# Antibody Fv substitutions against bacterial copper-exporting P-type ATPase A

The binder covers a largely helical surface of copper-exporting P-type ATPase A, along with neighbouring loops and a short stretch of strand. Histidines, methionines and valines lie among the charged side chains of this surface. All structures and binding effects described here are model predictions, not experimental findings.

Target sequence: MKEKLIIEGMSCNHCVMHVKNALVEVPGVKSVEVSLEDKCAIVEGENLSKENLKKAVEEMGYDVVDI

Starting Fv: VH: QVQLVQSGAEVKKPGSSVKVSCKASGGTDDLKGVSWVRQAPGQGLEWMGWIALANDETNYAQKFQGRVIITADESSNTAYMELNSLKSEDTAVYYCAKKDRNLPSSSSPSTLNGLEIWGQGTMVTVSS VL: DIVLTQTPLSLPVSLGDQASISCRSSQSLVLSNGITFLHWYLQKPGQSPKLLIYKVSNRASGVPDRFSGSGSGTDFTLKISRVEAEDLGVYFCSQSYDPDELTFGAGTKLELK

Binder residues are marked HC (heavy chain) or LC (light chain), and unmarked residues belong to the target. Numbering is sequential along each chain and follows no antibody scheme. Each candidate is built on and compared with the parent sequence, the best design up to that point.

(1) If histidine is put in place of LC Leu31, binding is predicted to drop sharply. This CDR-L1 leucine rests against His18, and the candidate has no reliable pose. A polar ring may be a poor substitute for an aliphatic side chain here.

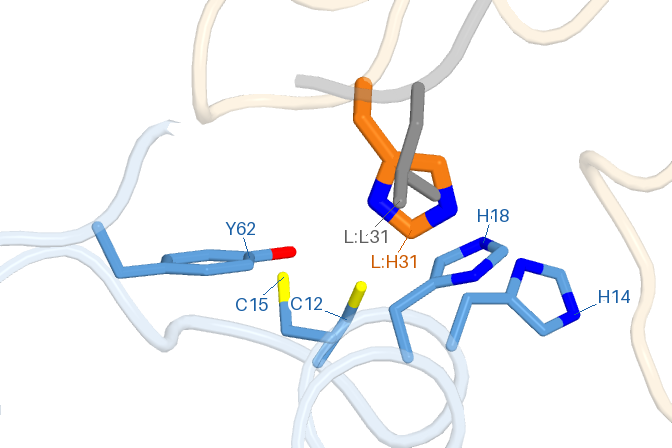
Histidine in place of LC Leu31 near His14, Cys15 and His18, with the old side chain gray, the new one orange and target residues blue. Here and below, any dashes link polar atoms that lie close in one sampled model; the discussion ignores those that don't recur across predictions.

(2) With phenylalanine in place of HC Asn55 and histidine in place of HC Leu103, predicted binding is diminished. The CDR-H2 phenylalanine gains packing on Val24, Lys30 and Ser31, but the CDR-H3 histidine gives up the leucine's contacts with Val26, Pro27 and Asn52. Leaving that mostly nonpolar patch plausibly outweighs the gain.

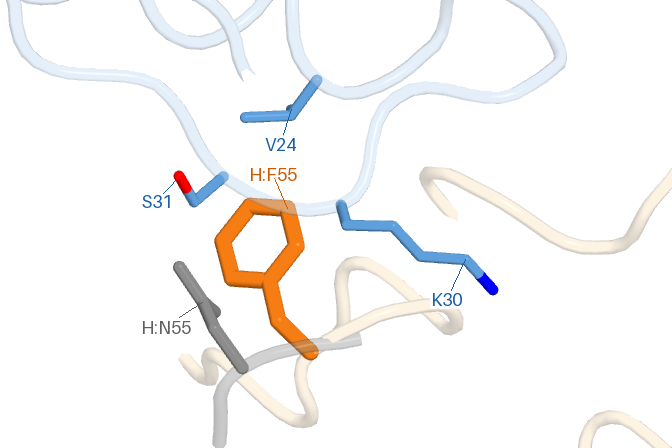
Phenylalanine in place of HC Asn55, with Val24, Lys30 and Ser31.

(3) Once serine is introduced in place of HC Ala54, the modelled interaction persists essentially unaltered. Serine keeps the packing on Lys30 and adds a hydrogen bond to the Val29 backbone, which may only repay the cost of desolvating its hydroxyl. The parent sequence stays.

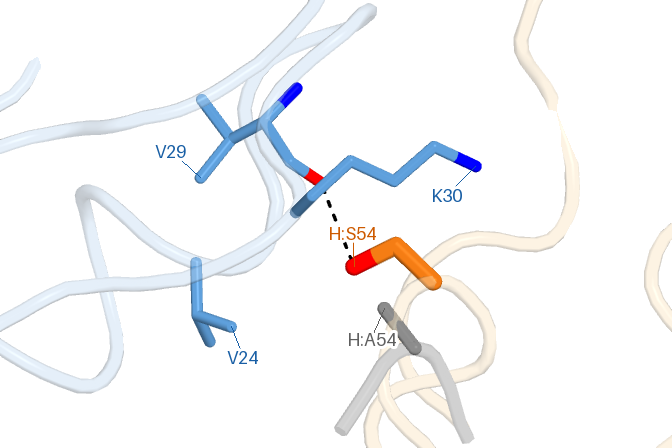
Serine in place of HC Ala54, with Val24, Val29 and Lys30.

(4) For predicted binding, phenylalanine in place of HC Ala54, glutamine in place of HC Arg101, tyrosine in place of LC Asn33 and arginine in place of LC Tyr97 are together highly detrimental. No dependable pose emerges. The parent's HC Arg101 forms a salt bridge with Glu25 and its LC Asn33 bonds to the Met60 backbone, but no single substitution can be blamed.

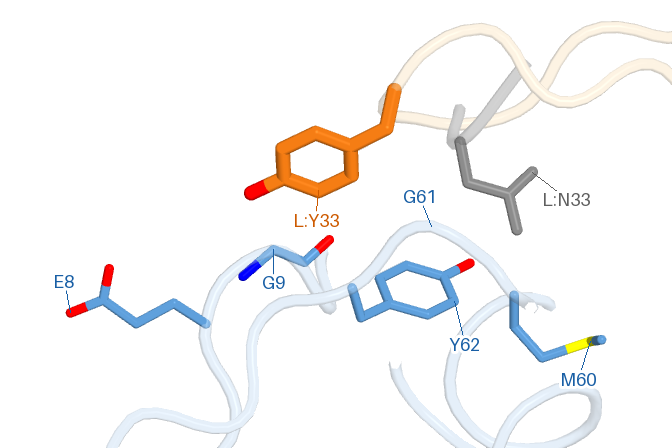
Tyrosine in place of LC Asn33, with Gly9, Met60, Gly61 and Tyr62.

(5) If glutamine is put in place of LC Pro99, binding is expected to go down. The proline packs on Met17 and His18. Glutamine hydrogen-bonds to His18 and Asn21, but leaves Met17, and the backbone bond from LC Ser96 to His18 disappears. Proline's rigidity may hold CDR-L3 in shape.

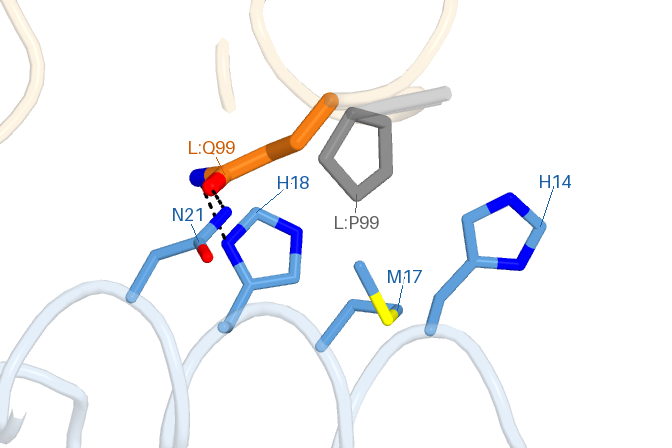
Glutamine in place of LC Pro99, with Met17, His18 and Asn21.

(6) With tyrosine in place of HC Leu112, predicted binding is preserved. Either side chain packs on Met60, so the larger ring finds no new partner, while HC Ala54 slips off Lys30. The substitution is not kept.

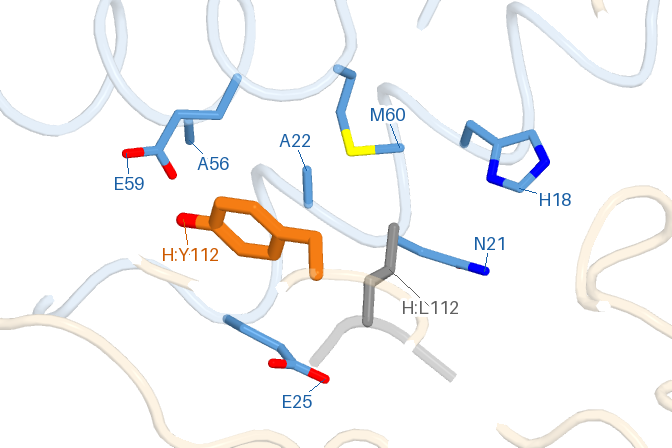
Tyrosine in place of HC Leu112, with Ala56, Glu59 and Met60.

(7) Once glutamate is introduced in place of both HC Asn55 and HC Arg101, and glutamine in place of both LC Leu31 and LC Phe37, the modelled interaction weakens greatly. The pose is uncertain. Likely contributors are the charge reversal opposite Glu25 and the removal of hydrophobic cover from His18 and Met60.

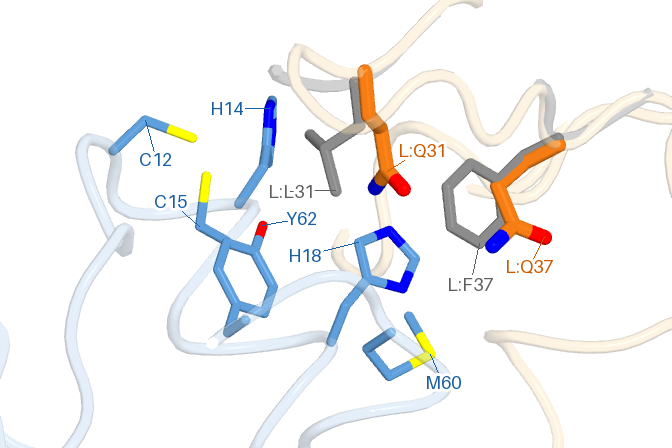
Glutamines in place of LC Leu31 and LC Phe37, overlaid on the parent pose near His18 and Met60.

(8) Arginine in place of HC Leu112, methionine in place of HC Asn113, glutamine in place of LC Leu31 and arginine in place of LC Phe37 are jointly detrimental to predicted binding. LC Arg37 hydrogen-bonds to His18 and the Met60 backbone, but the other new residues only graze the target, and LC Ile35 leaves Met60. Polar bonds seem not to replace the lost hydrophobic packing.

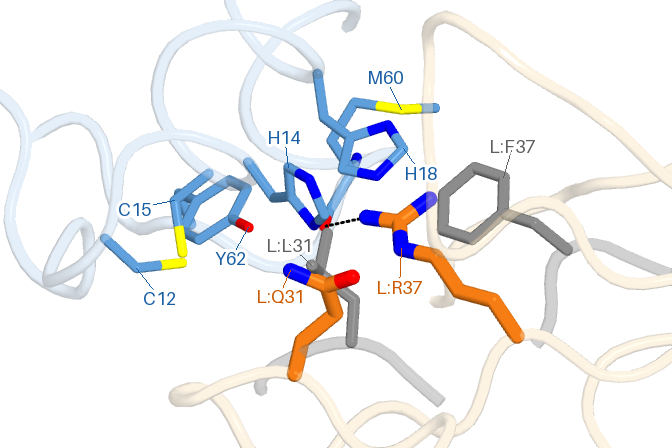
Glutamine in place of LC Leu31 and arginine in place of LC Phe37, with His18, Met60 and Tyr62.

(9) If asparagine is put in place of HC Pro104, binding is predicted to stay flat. Neither residue makes lasting contact with the target, although HC Leu112 now reaches Glu59. The parent sequence is retained.

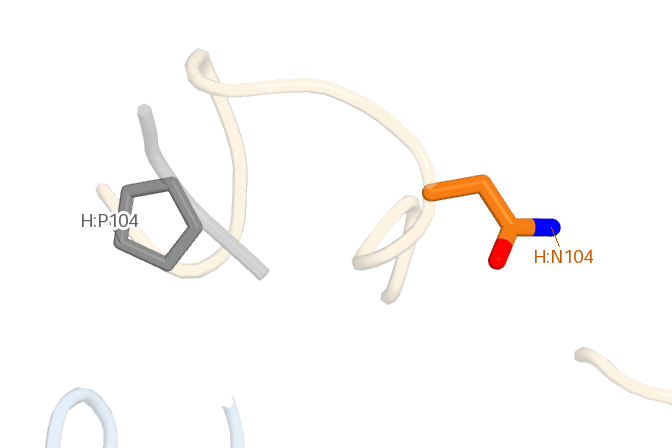
Asparagine in place of HC Pro104, with the parent overlaid on the new pose and no target residue near enough to draw.

(10) With tryptophan in place of LC Tyr97 and arginine in place of LC Pro99, predicted binding is severely diminished. The original pair lies along His14, Met17 and His18, whereas the candidate cannot be placed reliably. The bulkier residues may crowd this helix or reshape CDR-L3.

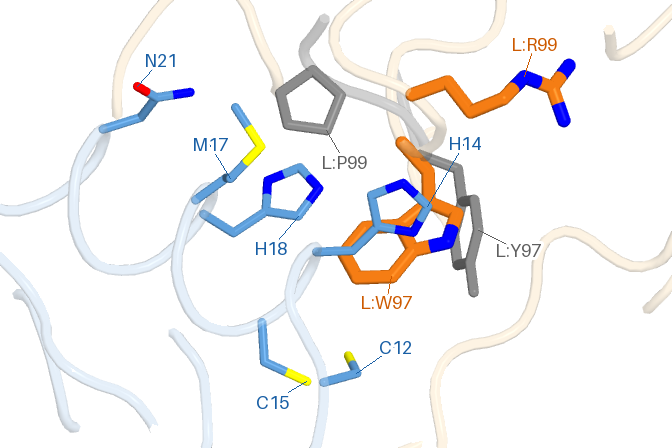
Tryptophan in place of LC Tyr97 and arginine in place of LC Pro99, overlaid on the parent pose near His14, Met17 and His18.

(11) Once histidine is introduced in place of LC Asn33, leucine in place of LC Phe37, threonine in place of LC Ser96 and isoleucine in place of LC Pro99, the modelled interaction weakens. Threonine keeps the backbone bond to His18, and isoleucine extends to Asn21. Histidine bonds to the Gly9 and Gly61 backbones instead of Met60, which the smaller leucine also fails to reach. Loosening around Met60 is one possible cause.

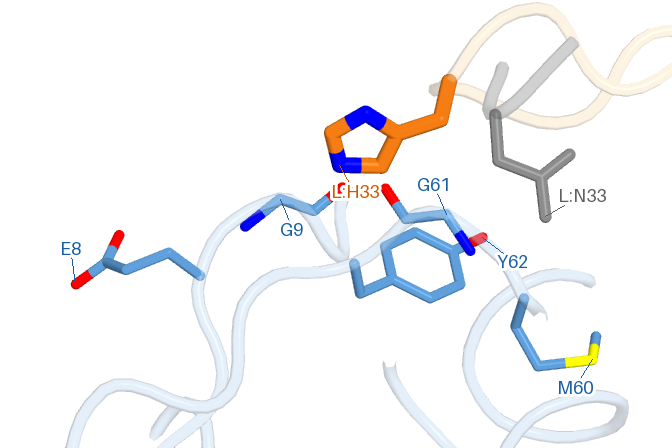
Histidine in place of LC Asn33, with Gly9, Met60, Gly61 and Tyr62.

(12) As far as predicted binding goes, phenylalanine in place of HC Leu103 is beneficial. The ring keeps Val26, Pro27 and Asn52 and adds Ala56, while HC Lys32 gains packing on Pro27. A larger nonpolar side chain appears to fill this patch better, despite lost packing at HC Ala54 and HC Arg101. This candidate becomes the parent sequence.

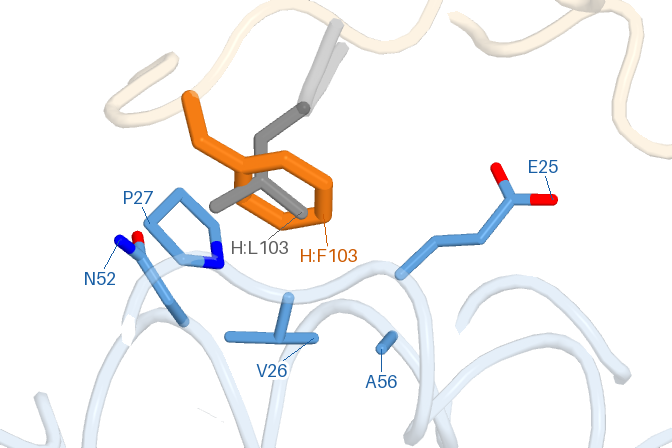
Phenylalanine in place of HC Leu103, with Val26, Pro27, Asn52 and Ala56.

(13) If glycine is put in place of HC Ala54, glutamine in place of HC Asn55, arginine in place of HC Ser106 and phenylalanine in place of LC Pro99, binding is expected to fall steeply. Glutamine packs on Val24 and Lys30, while glycine and arginine offer little contact. Phenylalanine trades Met17 and His18 for Asn21, and LC Ser96 loses its bond to His18. The resemblance to candidate 5 suggests that CDR-L3 is disturbed.

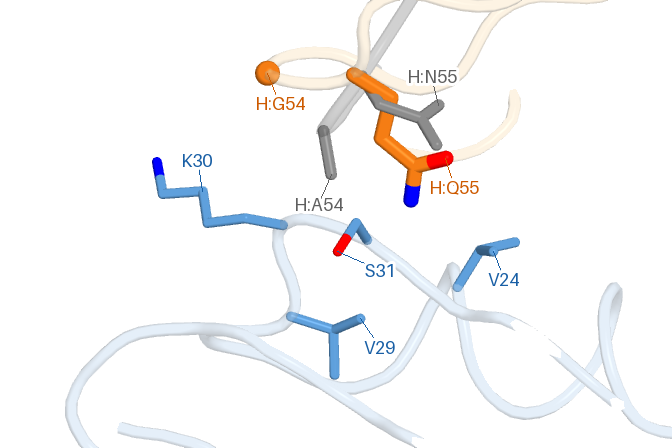
Glycine in place of HC Ala54 and glutamine in place of HC Asn55, with Val24, Lys30 and Ser31.

(14) With arginine in place of HC Lys32, tryptophan in place of LC Ile35, asparagine in place of LC Asp98 and glutamine in place of LC Asp100, predicted binding is enhanced. Tryptophan spreads across Glu59, Met60 and Gly61, where isoleucine met only Met60, and asparagine settles against His14. Arginine retains Glu25 and Pro27, and glutamine retains Met17. Broader packing and the removal of two negative charges may both help, though neither is isolated. All four substitutions carry forward.

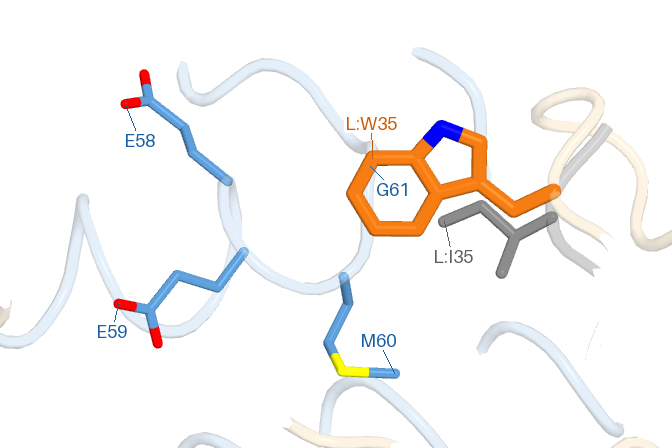
Tryptophan in place of LC Ile35, with Glu59, Met60 and Gly61.

(15) Once asparagine is introduced in place of HC Phe103 and phenylalanine in place of LC Leu31, the modelled interaction weakens markedly. The new ring adds His14, Cys15 and Tyr62 to the His18 contact, but LC Ser32 loses a bond to the Gly9 backbone. Asparagine abandons Val26, Pro27 and Asn52, as histidine did in candidate 2, which probably contributes.

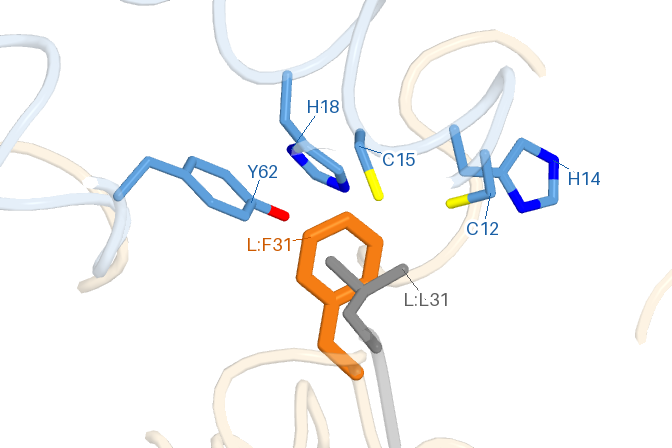
Phenylalanine in place of LC Leu31, with His14, Cys15, His18 and Tyr62.

(16) For predicted binding, phenylalanine in place of HC Arg101 together with arginine in place of LC Pro99 is strongly detrimental. No trustworthy pose results. In this parent, HC Arg101 bonds to the Ala22 backbone and pairs with Glu59, roles that phenylalanine cannot fill. The proline's packing on His14, Met17 and His18 is also at stake.

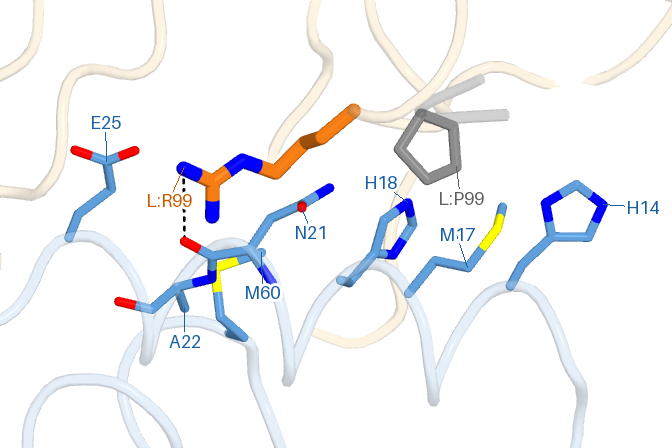
Arginine in place of LC Pro99, with His14, Met17 and His18.

(17) If proline is put in place of HC Leu112 and aspartate in place of LC Ser96, binding is predicted to go up. Proline gives up the leucine's packing on Glu59 and Met60, and aspartate keeps the backbone bond to His18. Nearby, HC Thr111 gains a hydrogen bond to Glu59, and HC Arg101 exchanges its bond to Ala22 for packing. These contacts do not clearly explain the gain. Both substitutions are kept.

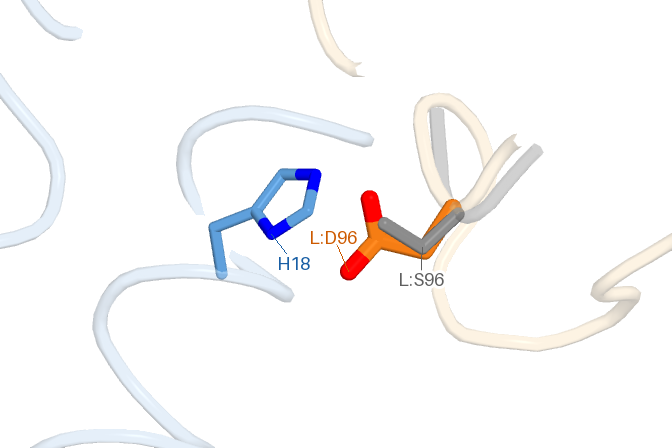
Aspartate in place of LC Ser96, with His18.

Candidate 17 is the best design overall, combining the substitutions of candidates 12, 14 and 17. Its interface is modelled with confidence, and its predicted binding is far better than that of the starting Fv.

Final Fv: VH: QVQLVQSGAEVKKPGSSVKVSCKASGGTDDLRGVSWVRQAPGQGLEWMGWIALANDETNYAQKFQGRVIITADESSNTAYMELNSLKSEDTAVYYCAKKDRNFPSSSSPSTPNGLEIWGQGTMVTVSS VL: DIVLTQTPLSLPVSLGDQASISCRSSQSLVLSNGWTFLHWYLQKPGQSPKLLIYKVSNRASGVPDRFSGSGSGTDFTLKISRVEAEDLGVYFCSQDYNPQELTFGAGTKLELK

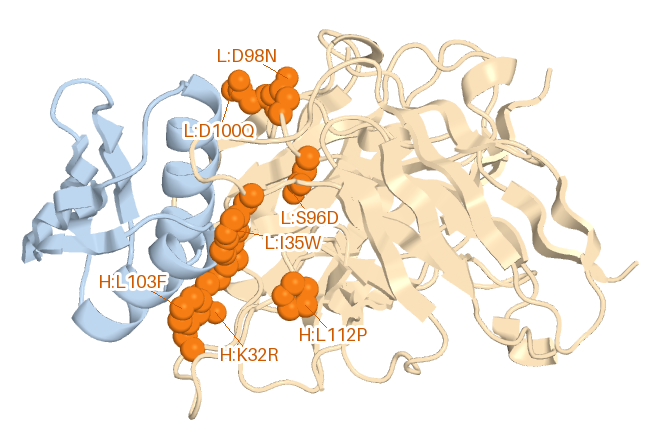
The final complex, with the target pale blue, the binder pale orange and side chains that differ from the start as orange spheres.

Against this target, the predictions favor hydrophobic cover at two sites. The Val26 and Pro27 patch suits a large nonpolar residue at HC 103, preferably phenylalanine. His18 and Met60 are covered by LC Leu31, LC Phe37 and LC Trp35, although tryptophan is tested only in combination. Along His14, Met17 and His18, the models favor LC Pro99 and intact backbone bonds from LC 96 and LC 97.

Polar contacts surround these sites. Arginine appears preferred at HC 101, between Glu25 and Glu59, though it is never replaced alone. HC Glu57 and HC Glu74 pair with Lys20 and Lys30 but are not varied. HC 54, HC 104 and HC 112 tolerate some change. The predictions argue against polar residues at HC 103 or LC 31, replacing LC Pro99, and trading hydrophobic packing for extra hydrogen bonds.